Researcher: The target is an ASCH domain-containing protein from Lactobacillaceae: MRMGLAHDQFLLVKQGSKTIEIRLNDEKRQQLKVGDTIVFEDTTTAQTQRRTVSALEKFTSFAELYHKYRGPQVGSAPTDSETKMVADTYQLYTVWQEASFGVLAIHLQPAF

The starting design is a 64-residue minibinder: SDDEEEELIKILEKLPKDDEEKEMLRFYLKIMREAMKEGNREIFDLIVKNFFQELDRRRAEKSS

Predicted complex (target, then binder):
């Protein structure tokens, strides 16, 4: 499966500090299975990298997810509060989309 | 203040054009009123903005 990442998030995955990607559990993401390969594309540079899905974890809200996972693991600064991470997320997704689809934590490991 | 937030809610309640948009506003109003109850103006303002993002997104989809 091919997925875009913002440049900063792409670099965090490449460095190995970000091991969880977070998406709405929309129709496309519902097709994911543990063991699948994701091809991440940097939306700025068009560079790609591959990761293997090691786990798929469903949440009802972004707040619930950030209560369990914080900081660089999810692509956030170590000092970011749960409130800040939730507010930033709601710049990208609506609360209505969250309620409609739910949230998916995609755990990543090296493909090779 | 509570008075400013209540006046805004009255304006928002006039915006829905159909039952789907009314249902969506009802969902958002529950969150806005919880933020008011907790005195959290920052969350209230975020949720208002988020409602407009969703409303605009839906209307853009229907007009295409």
């Amino acid at each position: 499966m091919r997925m875009g990442l913002a440049h900063d998030q792409f670099l965090l995955v490449k460095q190995g500090s970000k091991t969880i990607e977070i998406r709405l559990n929309d129709e496309k993401r519902q097709q994911l299975k543990v063991g699948d390969t994701i091809v991440f594309e940097d939306t700025t540079t068009a560079q790609t990298q591959r990761r293997t899905v090691s786990a798929l974890e469903k949440f009802t809200s972004f707040a619930e997810l950030y209560h369990k996972y914080r900081g660089p693991q999810v692509g956030s600064a170590p000092t970011d509060s749960e409130t800040k991470m939730v507010a930033d997320t709601y710049q990208l997704y609506t609360v209505w989309q969250e309620a409609s689809f739910g949230v998916l934590a995609i755990h990543l490991q090296p493909a090779f | 203040s509570d008075d400013e937030e209540e006046e805004l809610i009255k304006i928002l309640e006039k915006l829905p054009k159909d039952d789907e948009e009314k249902e969506m506003l009802r969902f958002y109003l529950k969150i806005m009123r919880e933020a008011m109850k907790e005195g959290n103006r920052e969350i209230f303002d975020l949720i208002v903005k988020n409602f407009f993002q969703e409303l605009d997104r839906r209307r853009a989809e229907k007009s295409s």

Where do they meet?

Modeller: The binder's second and third helices face target residues Thr83 to Ala99, a largely helical stretch with a loop at Tyr93 and Thr94. No binder here has been made or tested; structures and binding effects alike are predictions.

Researcher: Do the binder substitutions N50I and R58F tend to improve or spoil binding?

Modeller: They are predicted to spoil it badly. In helix 3, binder Asn50 hydrogen-bonds to the target backbone at Tyr90, Tyr93 and Val95, while Arg58 rests against target Trp96. Isoleucine cannot make those bonds, which may be why the mutant has no reliable placement.

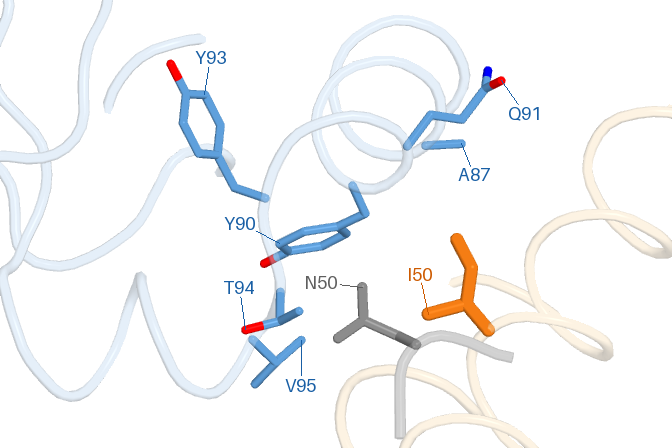
N50I, with the old side chain gray, the new one orange, and target residues including Tyr90, Tyr93 and Val95 blue. Only one of the repeated predictions is pictured each time, with dashes for its possible hydrogen bonds; the text goes by what most predictions agree on, which may be fewer bonds.

Researcher: What consequence do E23L and E54H have?

Modeller: Predicted binding becomes much weaker. Binder Glu23 only grazes target Trp96, but Glu54 lies against it and hydrogen-bonds to target Thr94. The mutant's position is uncertain, so neither substitution can be singled out.

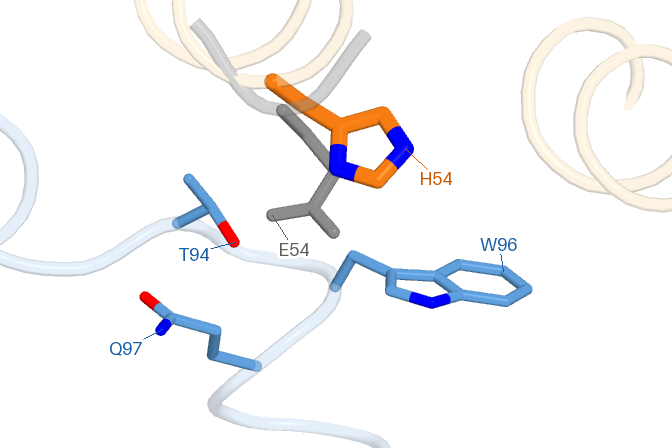
E54H overlaid on the earlier pose, with target Thr94, Trp96 and Gln97.

Researcher: Is F27D with L46Y neutral?

Modeller: No, it is modelled as very detrimental. Binder Phe27 covers target Val95, Trp96 and Ala99, and Leu46 meets target Ala87 and Tyr90. No clear complex emerges; a charge on that nonpolar patch is plausibly costly.

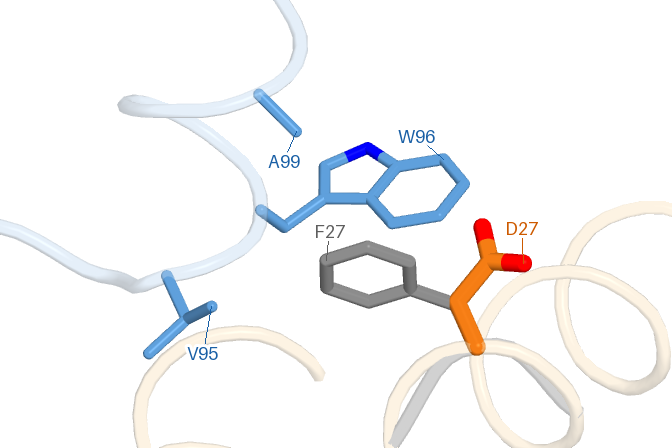
F27D overlaid on the earlier pose, with target Val95, Trp96 and Ala99.

Researcher: Do Y28F and E54L help or hurt?

Modeller: They hurt predicted binding greatly. They remove the groups that hydrogen-bond binder Tyr28 to target Trp96's backbone and Glu54 to target Thr94. Either loss might explain the unsettled pose.

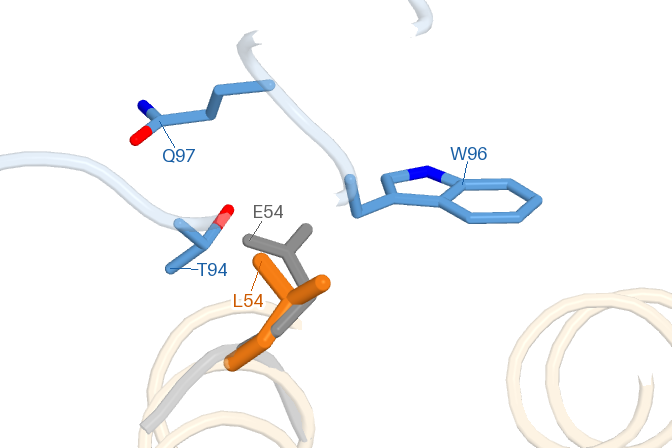
E54L overlaid on the earlier pose, with target Thr94, Trp96 and Gln97.

Researcher: What do I47L and K49Y do?

Modeller: Computed binding becomes far weaker. Binder Ile47 skims target Val95, and Lys49 hydrogen-bonds to target Gln91. Without a dependable mutant structure, the cause stays open.

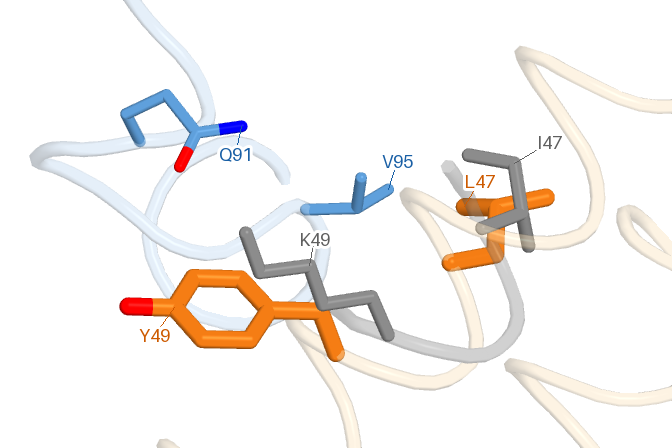
K49Y and I47L, with target Gln91 and Val95.

Researcher: Is F27A with R58Y a neutral change?

Modeller: No, it is predicted to be detrimental. Both original residues touch target Trp96, and alanine may be too short to replace the binder's Phe27 ring, though the mutant cannot be placed with confidence.

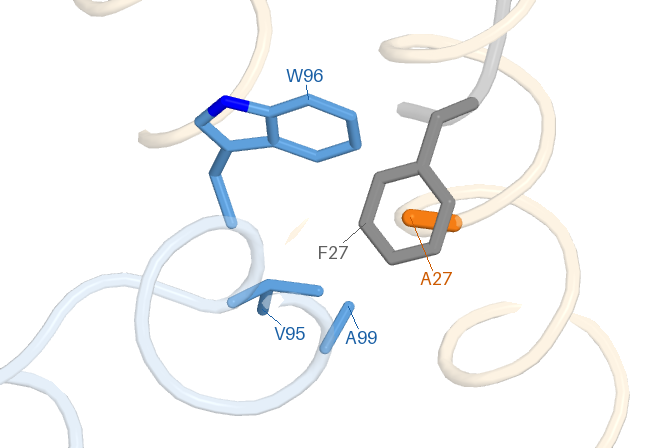
F27A, with target Val95, Trp96 and Ala99.

Researcher: Do F27V and N50Q improve or spoil binding?

Modeller: They greatly improve predicted binding, and this mutant becomes the incumbent. Binder Val27 keeps phenylalanine's partners, and Gln50 keeps the backbone hydrogen bonds with a longer side chain. Binder Glu23, Ile31 and Asn40 now engage target Trp96, Val95 and Thr83 respectively, although Glu54 loses its Thr94 bond and Trp96 packing. The pair may let the helices seat better.

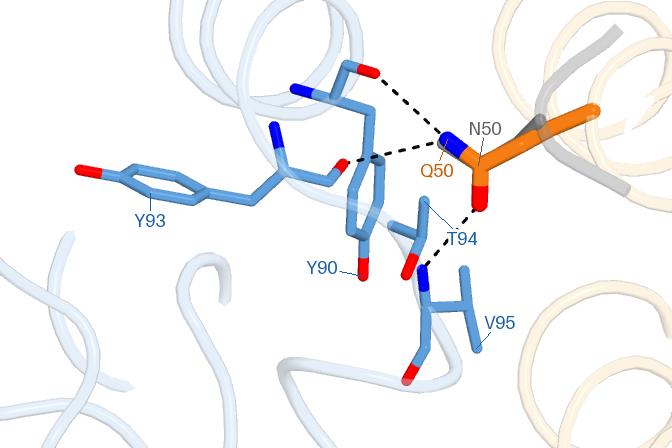
N50Q, with target Tyr90, Tyr93, Thr94 and Val95.

Researcher: What follows from I47V and Q50N on that incumbent?

Modeller: Modelled binding becomes much weaker. Binder Val47 keeps target Val95 but loses Tyr90, and Asn50 merely brushes Tyr90, without the backbone bonds. Both side chains are shorter, suggesting that reach matters in this arrangement.

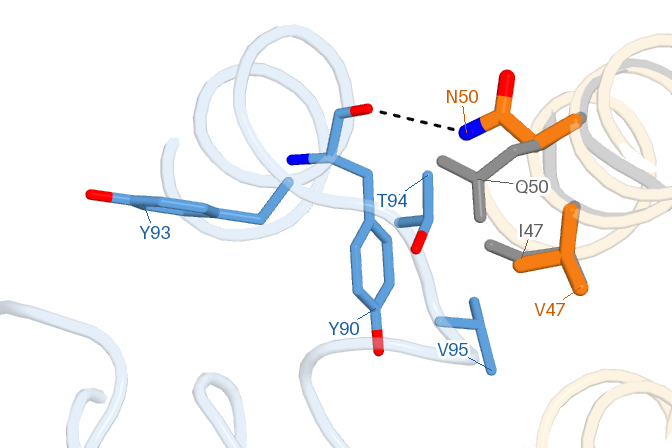
Q50N and I47V, with target Tyr90, Tyr93, Thr94 and Val95.

Researcher: Is D2E neutral as far as binding goes?

Modeller: Yes, it is predicted to be about neutral, and the incumbent stays. Binder position 2 lies in helix 1, where neither residue makes lasting contact with the target.

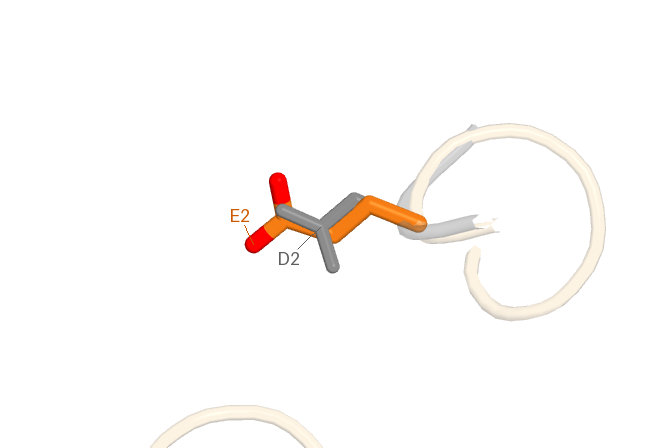
D2E, with no target residue near enough to draw.

Researcher: Do I43P and E54D tend to help or harm?

Modeller: They are expected to harm binding severely. Binder Ile43 nestles against target Thr83, Val86 and Ala87, whereas Glu54 hardly reaches target Thr94. Proline may distort helix 3, and no convincing pose remains.

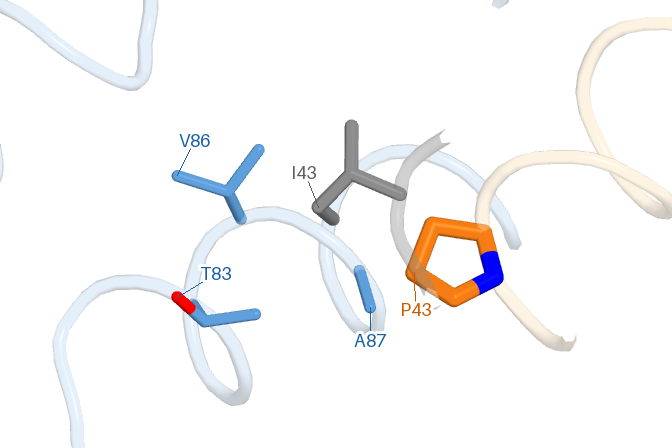
I43P, with target Thr83, Val86 and Ala87.

Researcher: How do I31F and R58M affect binding?

Modeller: It becomes weaker in the prediction. Binder Phe31 adds target Glu98 to the Val95 contact, while Met58 loses arginine's faint touch on target Trp96. Binder Leu46 and Ile47 come off target Tyr90, and Val27 off Ala99, so the ring may be wedging the interface apart.

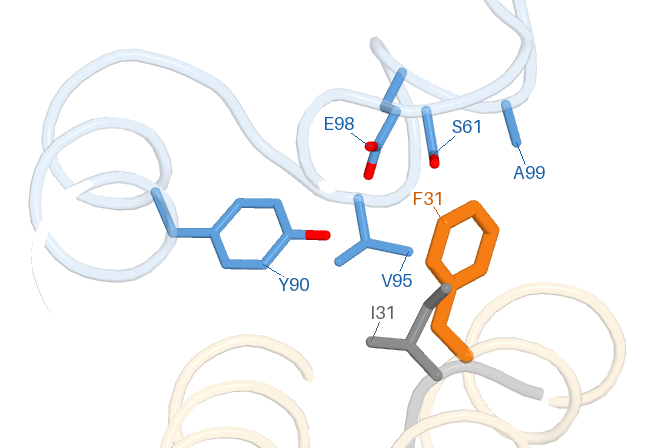
I31F, with target residues including Tyr90, Val95 and Glu98.

Researcher: Are I47Y and E54N neutral together?

Modeller: No, they are computed to be highly detrimental. Binder Ile47 fits against target Tyr90 and Val95, where tyrosine may be too bulky, while Glu54 is peripheral. The mutant's pose is too uncertain to confirm crowding.

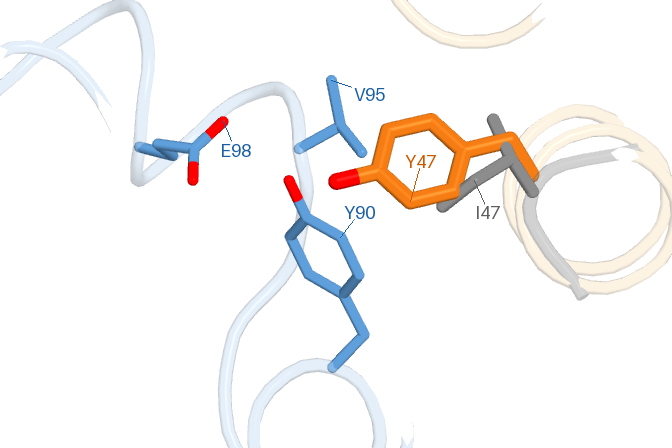
I47Y overlaid on the earlier pose, with target Tyr90, Val95 and Glu98.

Researcher: Do N40E and L46V improve or spoil things?

Modeller: They improve predicted binding, and both carry forward. In a binder loop, Glu40 keeps the hydrogen bond to target Thr83 and adds packing there. Binder Val46 holds target Tyr90 but gives up Ala87, which binder Glu42 now meets. The gain comes despite Glu42 nearing the like-charged target Asp88, and binder Val27 and Ile31 loosening from target Ala99 and Val95 respectively.

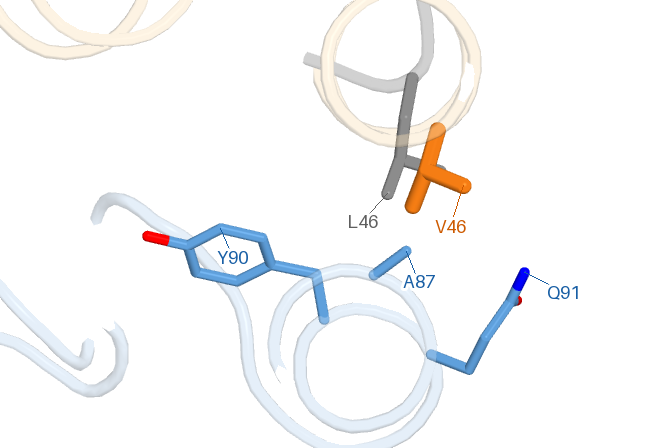
L46V, with target Ala87, Tyr90 and Gln91.

Researcher: What consequence do E23M and R58V have?

Modeller: Expected binding becomes far weaker. Binder Met23 still meets target Trp96, but Val58 loses arginine's marginal contact, and Glu40 its bond to target Thr83. Binder Val27 and Ile31 regain their lost packing, so the contacts do not readily explain so large a drop.

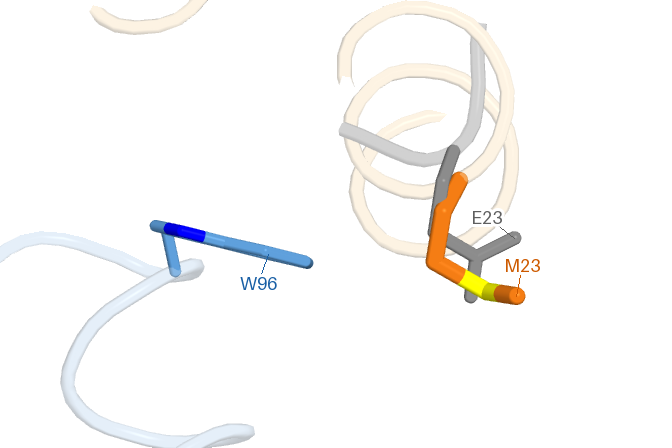
E23M, with target Trp96.

Researcher: Is Q50L alone neutral?

Modeller: No, it is strongly detrimental to modelled binding. Binder Leu50 leans on target Tyr90 and Gln91 but cannot make glutamine's hydrogen bonds. The binder shifts, its Glu23 and Val27 leaving target Trp96 and its Glu38 replacing Glu40 at target Thr83. The amide apparently holds the binder in register.

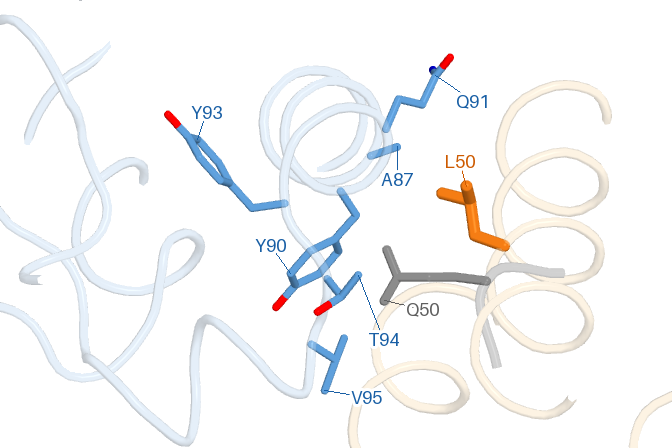
Q50L, with target residues including Tyr90, Gln91, Tyr93 and Val95.

Researcher: Does I31V tend to improve or spoil binding?

Modeller: It is predicted to improve it, giving a new incumbent. In helix 2, binder Ile31 only skirts target Tyr90, Val95 and Glu98, whereas Val31 settles against Tyr90 and Val95. Trimming a carbon seems to permit a closer nonpolar fit.

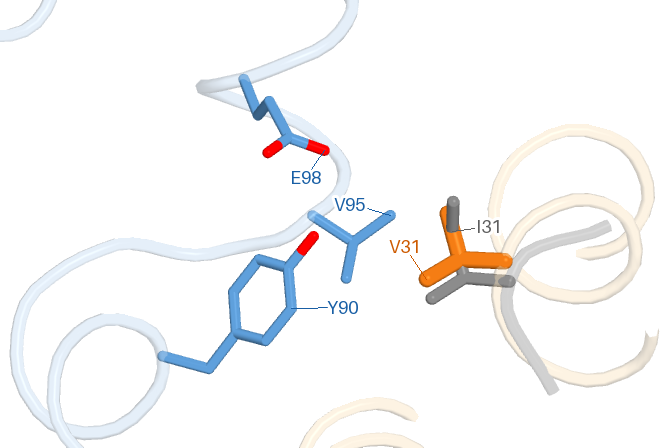
I31V, with target Tyr90, Val95 and Glu98.

Researcher: What happens with I43Y and E54Y?

Modeller: Computed binding becomes much weaker. Binder Ile43 sits among target Thr83, Val86, Ala87 and Tyr90, and Glu54 against target Thr94. The rings may not fit, but there is no trustworthy pose to show it.

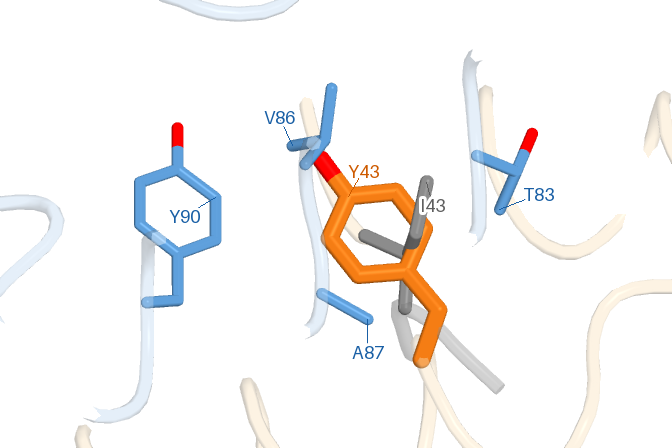
I43Y, with target Thr83, Val86, Ala87 and Tyr90.

Researcher: Is Q50N with E54N neutral?

Modeller: No, it is predicted to be very detrimental. Both original binder residues touch target Thr94, and the mutant finds no definite placement. Shortening Gln50 again may withdraw its amide from the target backbone, though E54N could contribute.

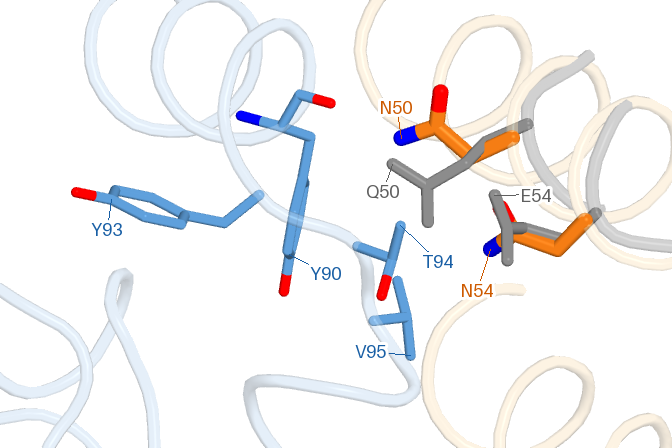
Q50N and E54N overlaid on the earlier pose, with target Tyr90, Tyr93, Thr94 and Val95.

Researcher: Which design is best overall?

Modeller: The one carrying F27V, I31V, N40E, L46V and N50Q, which has a confidently modelled interface and far better predicted binding than the start: SDDEEEELIKILEKLPKDDEEKEMLRVYLKVMREAMKEGEREIFDVIVKQFFQELDRRRAEKSS

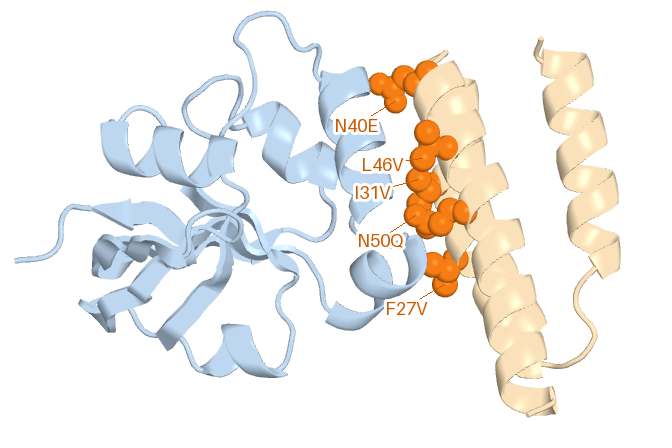
The final complex, target pale blue and binder pale orange, with side chains that differ from the start as orange spheres.

Researcher: What does this target want from a binder?

Modeller: The predictions favor glutamine at binder position 50, hydrogen-bonding to the target backbone at Tyr90, Tyr93 and Val95. Around it they favor branched nonpolar side chains: binder Ile43, Val46, Ile47 and Val31 on the target surface around Tyr90, and Val27 on target Trp96. Binder Glu23, Met24 and Arg58 also flank that tryptophan, while binder Tyr28, Glu54 and Glu40 meet target Val95, Thr94 and Thr83 respectively.

They disfavor losing the amide at binder position 50, aromatic rings at 31, 43 or 47, aspartate at 27 and proline at 43. Among interface substitutions, only Q50L and I31V appear alone, so the other preferences are inferred from pairs and contacts.